# Side-chain swaps in a minibinder against TnpV

The target was a TnpV protein from Actinomycetota, or possibly one domain of it. Its site was largely helical and mixed acidic side chains with nonpolar and aromatic patches.

Target sequence: MNRYGQMAHDHTRRYRPDSYSQIPDPDAFFAEVGEEIAAEVSRLRDEILGPVRDDETPEEHRLRSYQALATAEELAMADHPLLQPDPSEEAEDWSDDPDLAHHYRDLAEINQAMNTAL

Starting minibinder, 92 residues: GPPTPEEQLDRLERELDRRPPTSDPRRILRGKTELVLPFLRELIEEGRPAEARRLLRRIFDAIDAAERVARRPLTAREEARIFLRALRAARR

Here is the predicted structure of the unmutated complex.
């Protein structure tokens, strides 16, 4: 079982034990889930990476490939139903939290710097 | 003393690798804020503003590519992973 399957297995067993108990062959089930996620990661990585760029050295391409892999993993896992955050956590309203005012100012500085670079 | 940039990156990576994933946006937002501004300021203070601009371009390009493929805005967690990888590459 690959690491994506192991993550889904451990998550389901710990946080959805009733669902886990309904799976007749959990090792086979999560092995298939792991291969599904791995295939999606591979597809997303290739799509994010795109073709080799004219102004890119081979080393720059390798670096962009490693970045694309990490991004693809995060996208694939964020969208997968078996890897969602614990459903018992409720969203909290952070909009009026005074401790966040400082962080919103800092975030605005980051966003301005990023937009200026575009 | 205050945490080094390497300690800050390790701290963010542990939060991003946490299972189950946190839903608390303050942990992720603090990680992003604590990483980007100090690192950019350090490059500028060292007389390396061109490197700071290249780093920002790499981050923006990676976010743009990911959002085109995902066809949605990235979550804070997804953006933070892009920041982490870009900052680690810039430290080499």
């Amino acid at each position: 079982m690959n690491r994506y399957g192991q993550m889904a297995h451990d998550h389901t067993r710990r946080y959805r034990p009733d669902s886990y108990s309904q799976i007749p062959d959990p090792d086979a089930f999560f092995a298939e889930v792991g291969e599904e996620i791995a295939a999606e990661v591979s597809r997303l990585r290739d799509e994010i990476l795109g073709p080799v760029r004219d102004d890119e050295t081979p080393e720059e391409h390798r670096l962009r490939s490693y970045q694309a892999l990490a991004t693809a993993e995060e996208l694939a896992m964020a969208d997968h139903p078996l890897l969602q955050p614990d459903p018992s956590e409720e969203a909290e309203d952070w909009s009026d939290d005074p401790d966040l005012a400082h962080h919103y100012r800092d975030l605005a500085e980051i966003n301005q710097a990023m937009n200026t670079a575009l | 003393g205050p945490p080094t940039p390497e300690e800050q990156l390790d701290r963010l990576e542990r939060e991003l690798d946490r299972r189950p994933p946190t839903s608390d946006p303050r942990r992720i937002l603090r990680g992003k804020t604590e990483l980007v501004l100090p690192f950019l300021r350090e490059l500028i203070e060292e007389g390396r503003p061109a490197e700071a601009r290249r780093l920002l371009r790499r981050i923006f390009d990676a976010i743009d590519a990911a959002e085109r493929v995902a066809r949605r805005p990235l979550t804070a967690r997804e953006e933070a992973r892009i920041f982490l990888r870009a900052l680690r590459a810039a430290r080499r």

All structures and binding outcomes here were computed, not measured.

In the starting model, binder helix 4 lay along the target helix bearing Leu63, Gln67 and Glu74. The end of binder helix 3 met target Glu47, Ile48 and Leu75, while helix 2 reached target residues from Trp94 to Ile110. The binder loop before helix 2 touched target Met7 and Tyr15. Each design was made from the best design so far, initially the starting sequence.

## Binder helices 2 to 4 and their loops

L56R/E78W produced much looser predicted binding than the starting design. Binder Leu56, in helix 3, had grazed target Met114, and binder Glu78, in helix 4, had rested against target Glu74 and Leu75. The variant could not be placed reliably on the target. Either the charge at a nonpolar position or the bulky indole may have been responsible.

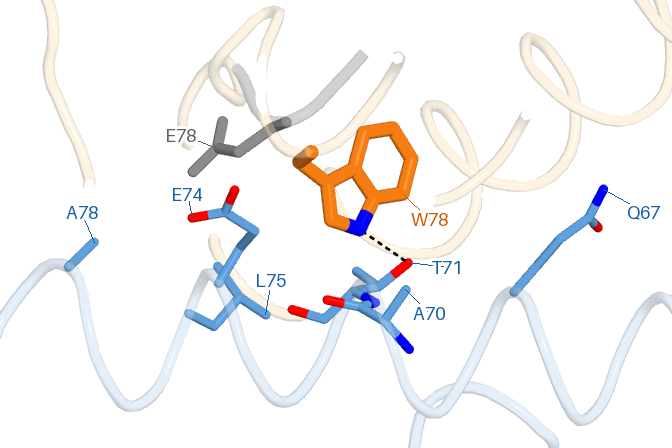
E78W is shown with target Thr71, Glu74 and Leu75, with the old side chain gray, the new one orange and target residues blue. Here and below, any dashes link polar atoms that lie close in one sampled model; the discussion ignores those that don't recur across predictions.

The R26D/I63T variant was predicted to bind far less tightly than the starting design. Binder Arg26, in helix 2, had lain against target Trp94 and Leu100 and formed a salt bridge with Asp97; binder Ile63, in helix 3, had no persistent target contact. No dependable pose emerged. Repulsion between the new aspartate and target Asp97 was plausible, although the swaps were not separated.

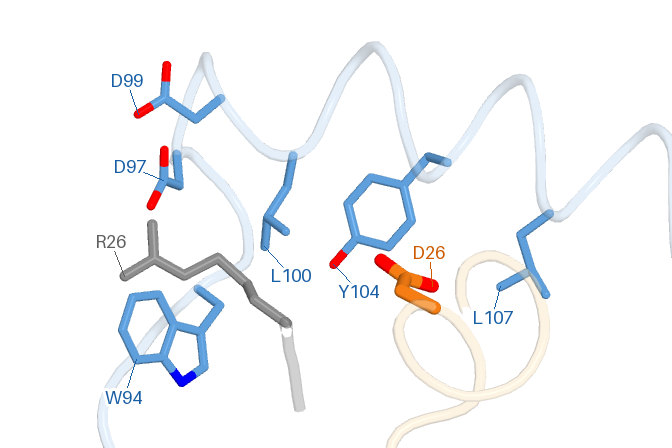
R26D is overlaid on the earlier design's pose, with target Trp94, Asp97 and Leu100.

With E78Y alone, binding was expected to be poorer. The binder's glutamate had contacted target Glu74 and Leu75, whereas the tyrosine variant had no reliable placement. Removing an acid beside another acid might seem helpful, but a rigid ring may have fitted this position poorly.

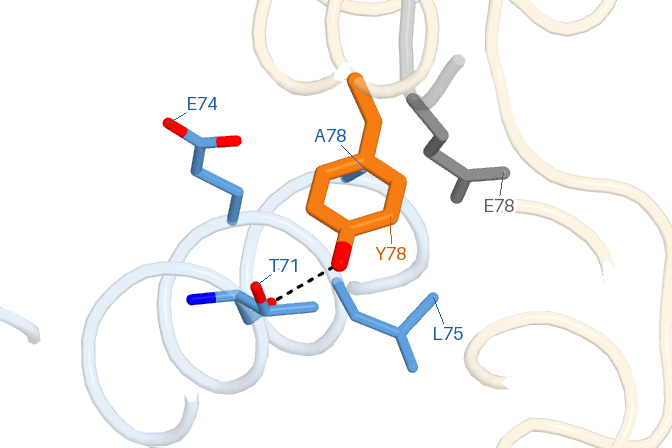
E78Y is shown with target Thr71, Glu74, Leu75 and Ala78.

F60L/A62K, compared with the starting design, gave much weaker modelled binding. In binder helix 3, Phe60 had made no consistent target contact, and Ala62 had only brushed target Gln67. The new pose was uncertain. Lysine may have needed more room than alanine, or losing the phenyl ring may have altered the binder's own packing.

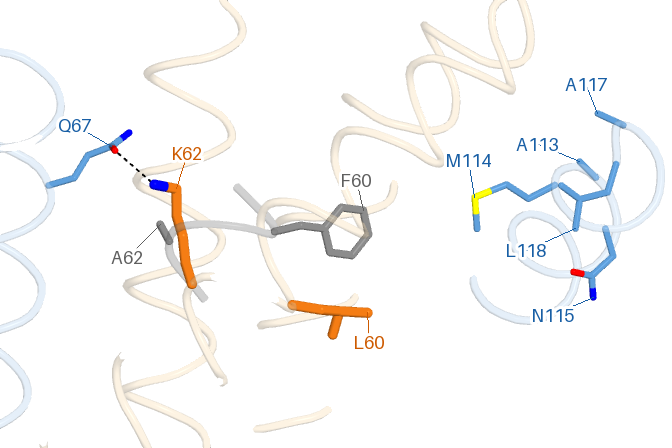
F60L/A62K is shown with target Gln67, Met114 and Leu118.

The R19E/I82H design was computed to bind far less tightly than the start. Binder Arg19, in the first loop, had leaned on target Met7, and binder Ile82, in helix 4, had lightly touched target Gln67 and Thr71. Without a trustworthy pose, the charge reversal and the polar ring both remained possible causes.

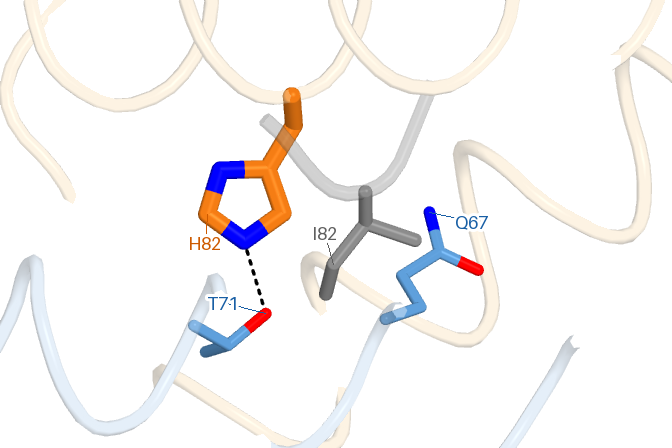
I82H is shown with target Gln67 and Thr71.

With R81H/F83L, binding was predicted to be poorer. In binder helix 4, Arg81 had contacted target Ala70 and formed a salt bridge with Glu74, while Phe83 had no regular target partner. The variant's placement was unresolved. Histidine, shorter and mostly uncharged, would probably replace that bridge poorly, though F83L may also have contributed.

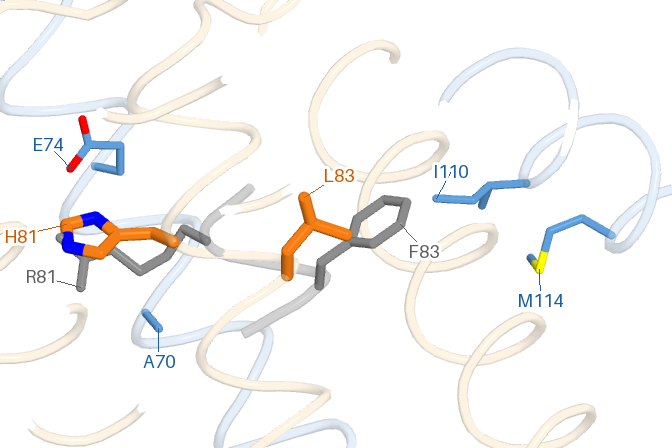
R81H/F83L is shown with target Ala70, Glu74, Ile110 and Met114.

I82T on its own produced much looser predicted binding than the start. Binder Ile82 had made only marginal contact with target Gln67 and Thr71, yet threonine left no credible pose. Together with the histidine design, this suggested that the position needed a nonpolar side chain.

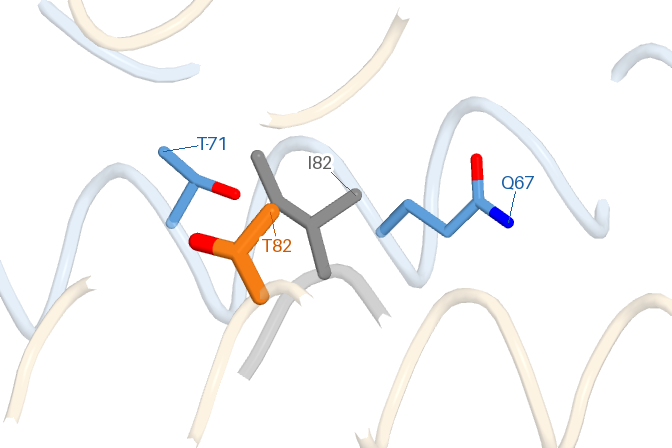
I82T is shown with target Gln67 and Thr71.

The D64W variant was modelled as binding far less tightly than the start. Binder Asp64, in helix 3, had no lasting target contact, and the tryptophan variant could not be positioned with confidence. The contacts did not explain the loss.

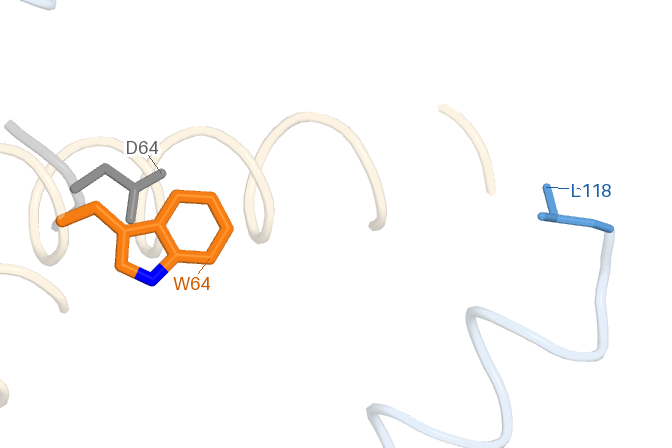
D64W is shown with target Leu118.

With R72M/E78F, binding was expected to be much poorer, and the starting sequence remained the best design so far. Binder Arg72, in the loop before helix 4, had formed a salt bridge with target Asp79 that methionine could not supply. As with the other aromatic replacements of binder Glu78, beside target Glu74 and Leu75, the pose was uncertain. Both lost charge pairing and added bulk may have mattered.

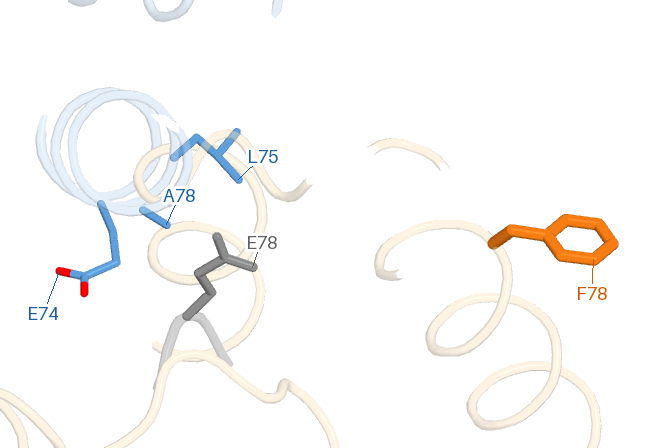
E78F is overlaid on the earlier design's pose, with target Glu74, Leu75 and Ala78.

## The ends of helix 4 and the binder's N-terminal region

P20K/A89N produced tighter predicted binding than the start, and both swaps were carried forward. In the binder's first loop, Pro20 had rested on target Tyr15, which Lys20 only skimmed. Near the end of helix 4, Asn89 kept alanine's contact with target Leu63. Elsewhere, binder Arg53 gained contact with target Leu118, and binder Arg77 lost its salt bridge to target Glu74. This design alone could not assign the gain to either swap.

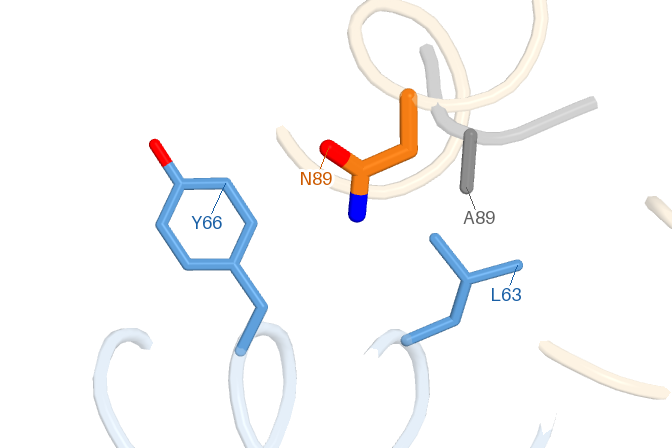
A89N is shown with target Leu63 and Tyr66.

The R77N variant was predicted to bind more tightly than the best design so far, and the swap was retained. Binder Arg77, early in helix 4, had still touched target Glu74, whereas asparagine made no persistent target contact. Binder Ala70 also lost contact with target Leu75. These losses offered no clear explanation for the improvement.

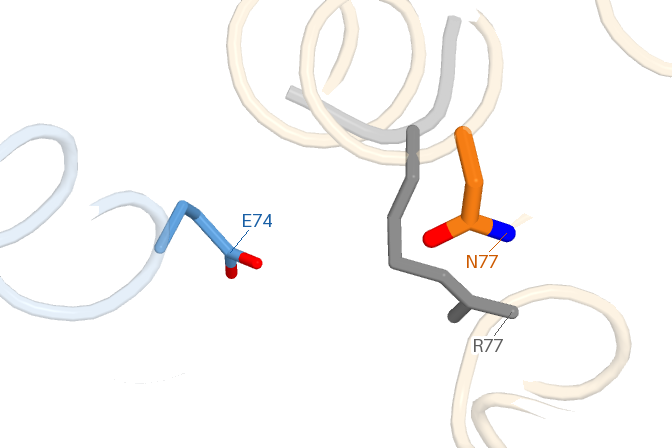
R77N is shown with target Glu74.

With L9I added, binding was expected to be poorer, and the swap was dropped. Neither side chain at this position in binder helix 1 consistently reached the target, but binder Arg26 lost contact with target Leu100. The β-branched isoleucine may have acted indirectly, through helix packing.

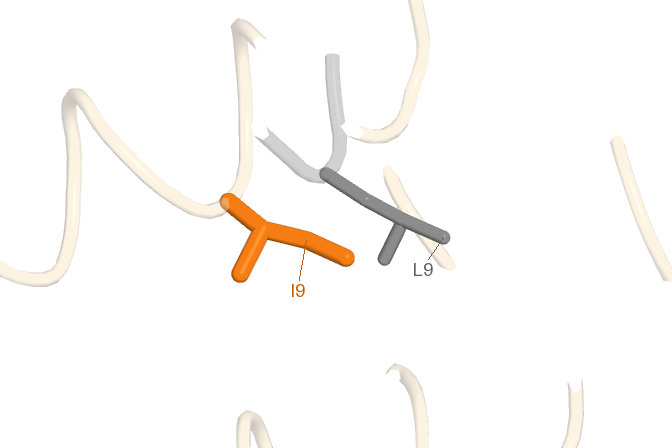
L9I is shown with no target residue close enough to be drawn.

R19E/R53A, compared with the best design so far, gave roughly equivalent predicted binding and was not kept. Binder Arg19 had by then formed a salt bridge with target Glu74, while Glu19 had no steady partner. In helix 3, binder Arg53 had lain against target Met114 and hydrogen-bonded to its backbone; alanine merely brushed Met114 and Leu118. A new contact between binder Glu79 and target Tyr104 may have compensated, or the arginines may have contributed little.

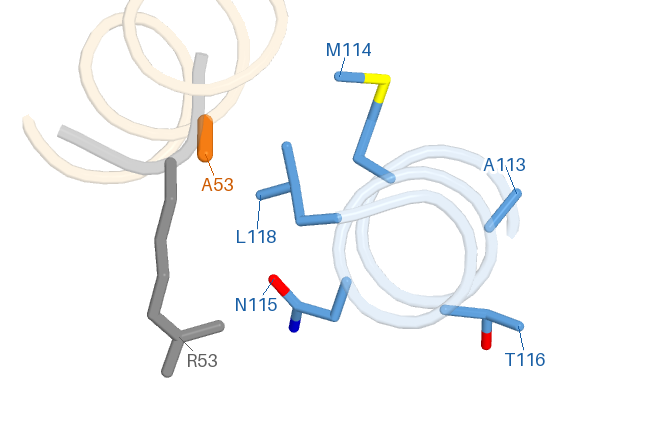
R53A is shown with target Ala113, Met114 and Leu118.

The N89A variant, a reversion, was computed to bind far less tightly than the best design so far. Binder Asn89 had contacted target Tyr66 and hydrogen-bonded to Gln67, and alanine kept only the Tyr66 contact. In binder helix 2, Pro25 and Arg30 lost their respective contacts with target Trp94 and His103, while binder Val36 and Leu37 gained packing around target Leu107. The amide's hydrogen bond probably helped to seat the binder, and Asn89 stayed.

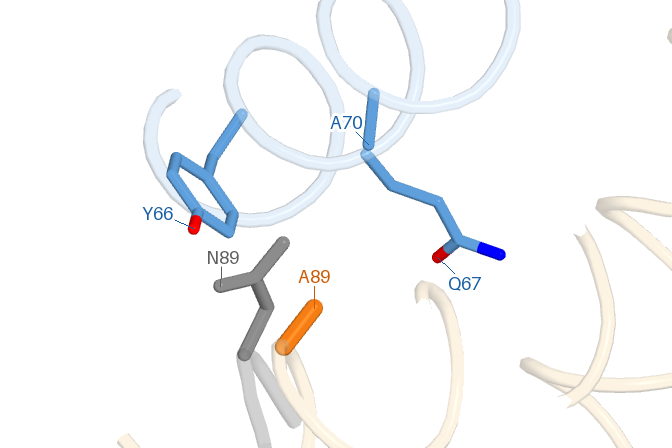
N89A is shown with target Tyr66, Gln67 and Ala70.

## Helix 2, its preceding loop and the target's C-terminal region

T33L/R92M produced tighter modelled binding than the best design so far, and both swaps were kept. In binder helix 2, Thr33 had touched target Asp106, whereas Leu33 lay against target His103 and Leu107. The binder's terminal Arg92 had contacted target Tyr66, but Met92 had no regular partner.

Binder Arg19 gained a backbone hydrogen bond to target His11 and contact with Met77, and binder Leu37 reached target His103. Binder Pro25 and Arg30 parted from target Trp94 and His103, and binder Arg81 lost its salt bridge to target Glu74. Leucine plausibly suited the ring and aliphatic side chain it faced, but its effect was not isolated.

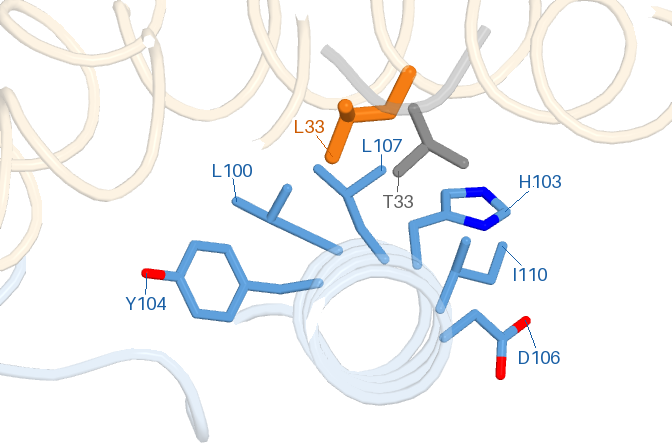
T33L is shown with target His103, Asp106 and Leu107.

The R26E/L56F design was predicted to bind far less tightly than the best design so far. Binder Arg26 had contacted target Ala91, Trp94 and Leu100, hydrogen-bonded to the backbone of Asp93 and Trp94, and paired with Asp96. Binder Leu56 had nestled against target Ile110 and Asn111. No reliable pose remained. As with R26D, an acid probably suited this acidic stretch poorly, although phenylalanine may also have caused crowding.

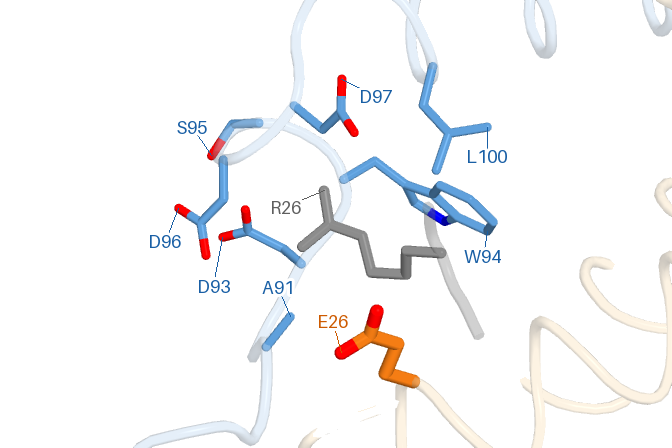
R26E is overlaid on the earlier design's pose, with target Asp93, Trp94, Asp96 and Leu100.

With R30V/I44V, both in binder helix 2, binding was expected to be poorer. Binder Arg30 had contacted target Leu100 and formed a salt bridge with Asp97; valine touched Leu100 and His103 without the bridge. Binder Ile44 had rested on target Met114, whereas the shorter valine only grazed Ala113. The pose shifted, bringing binder Arg27 onto target Trp94 and binder Leu37 and Leu40 onto target Ile110, while binder Arg19 lost target His11, Glu74 and Met77. The new packing apparently did not offset the losses.

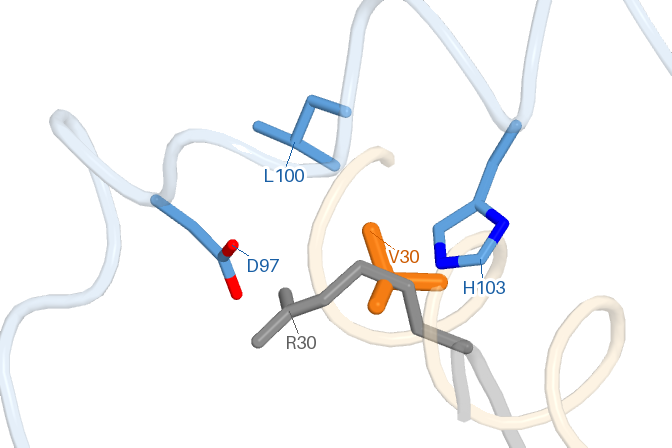
R30V is shown with target Asp97, Leu100 and His103, with the old binder overlaid on the new pose.

T22Y/A65Y, compared with the best design so far, produced much looser predicted binding. In the binder's first loop, Thr22 had contacted target Glu89, whereas tyrosine met target His11, Tyr15, Pro85 and Asp86. In helix 3, binder Ala65 had skimmed target Ile48, and its replacement hydrogen-bonded to the target's Arg53. Binder Leu56 gained contact with target Met114, and binder Arg18 moved away from the like-charged target Arg14. However, binder Arg19 lost its bonds to target His11 and Glu74. One or both rings may have made new contacts at the expense of the overall fit.

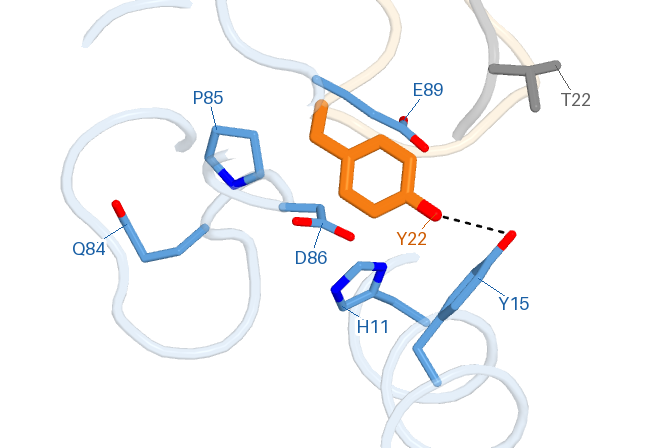
T22Y is shown with target His11, Tyr15, Pro85, Asp86 and Glu89, with the old binder overlaid on the new pose.

## The whole interface

The best design overall carried P20K/T33L/R77N/A89N/R92M. It was predicted to bind far more tightly than the start, with a confidently modelled interface.

Final sequence: GPPTPEEQLDRLERELDRRKPTSDPRRILRGKLELVLPFLRELIEEGRPAEARRLLRRIFDAIDAAERVARRPLTANEEARIFLRALRNARM

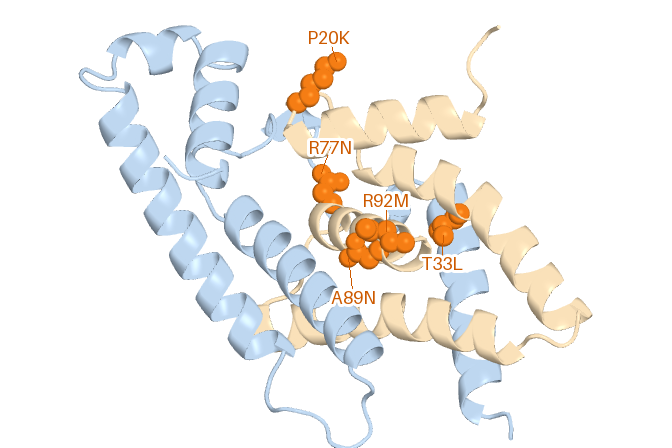
The final complex is shown with the target pale blue, the binder pale orange and the side chains that differ from the start as orange spheres.

The predictions favored basic binder residues facing the target's acids: Arg26 at Asp96 and the nearby backbone, Arg30 at Asp97, Arg41 at Asp106, Arg72 at Asp79, and Arg85 at Glu73 and Glu74. Not every arginine was needed, since asparagine was preferred at binder position 77, and binder Arg19 and Arg53 could be replaced together with little predicted change.

The favored design also covered the target helix from Leu100 to Met114 with nonpolar side chains, including binder Leu33, Leu37, Ile44, Leu56, Phe60 and Phe83. In binder helix 4, single swaps most clearly supported the nonpolar Ile82, against target Thr71, and the amide of Asn89, hydrogen-bonded to target Gln67.

The predictions disfavored aromatic rings at binder position 78, polar residues at 82, alanine at 89, tryptophan at 64 and isoleucine at 9. Designs with an acid at 26, arginine or phenylalanine at 56, valines at 30 and 44, or tyrosines at 22 and 65 also fared worse, although that evidence came only from paired swaps.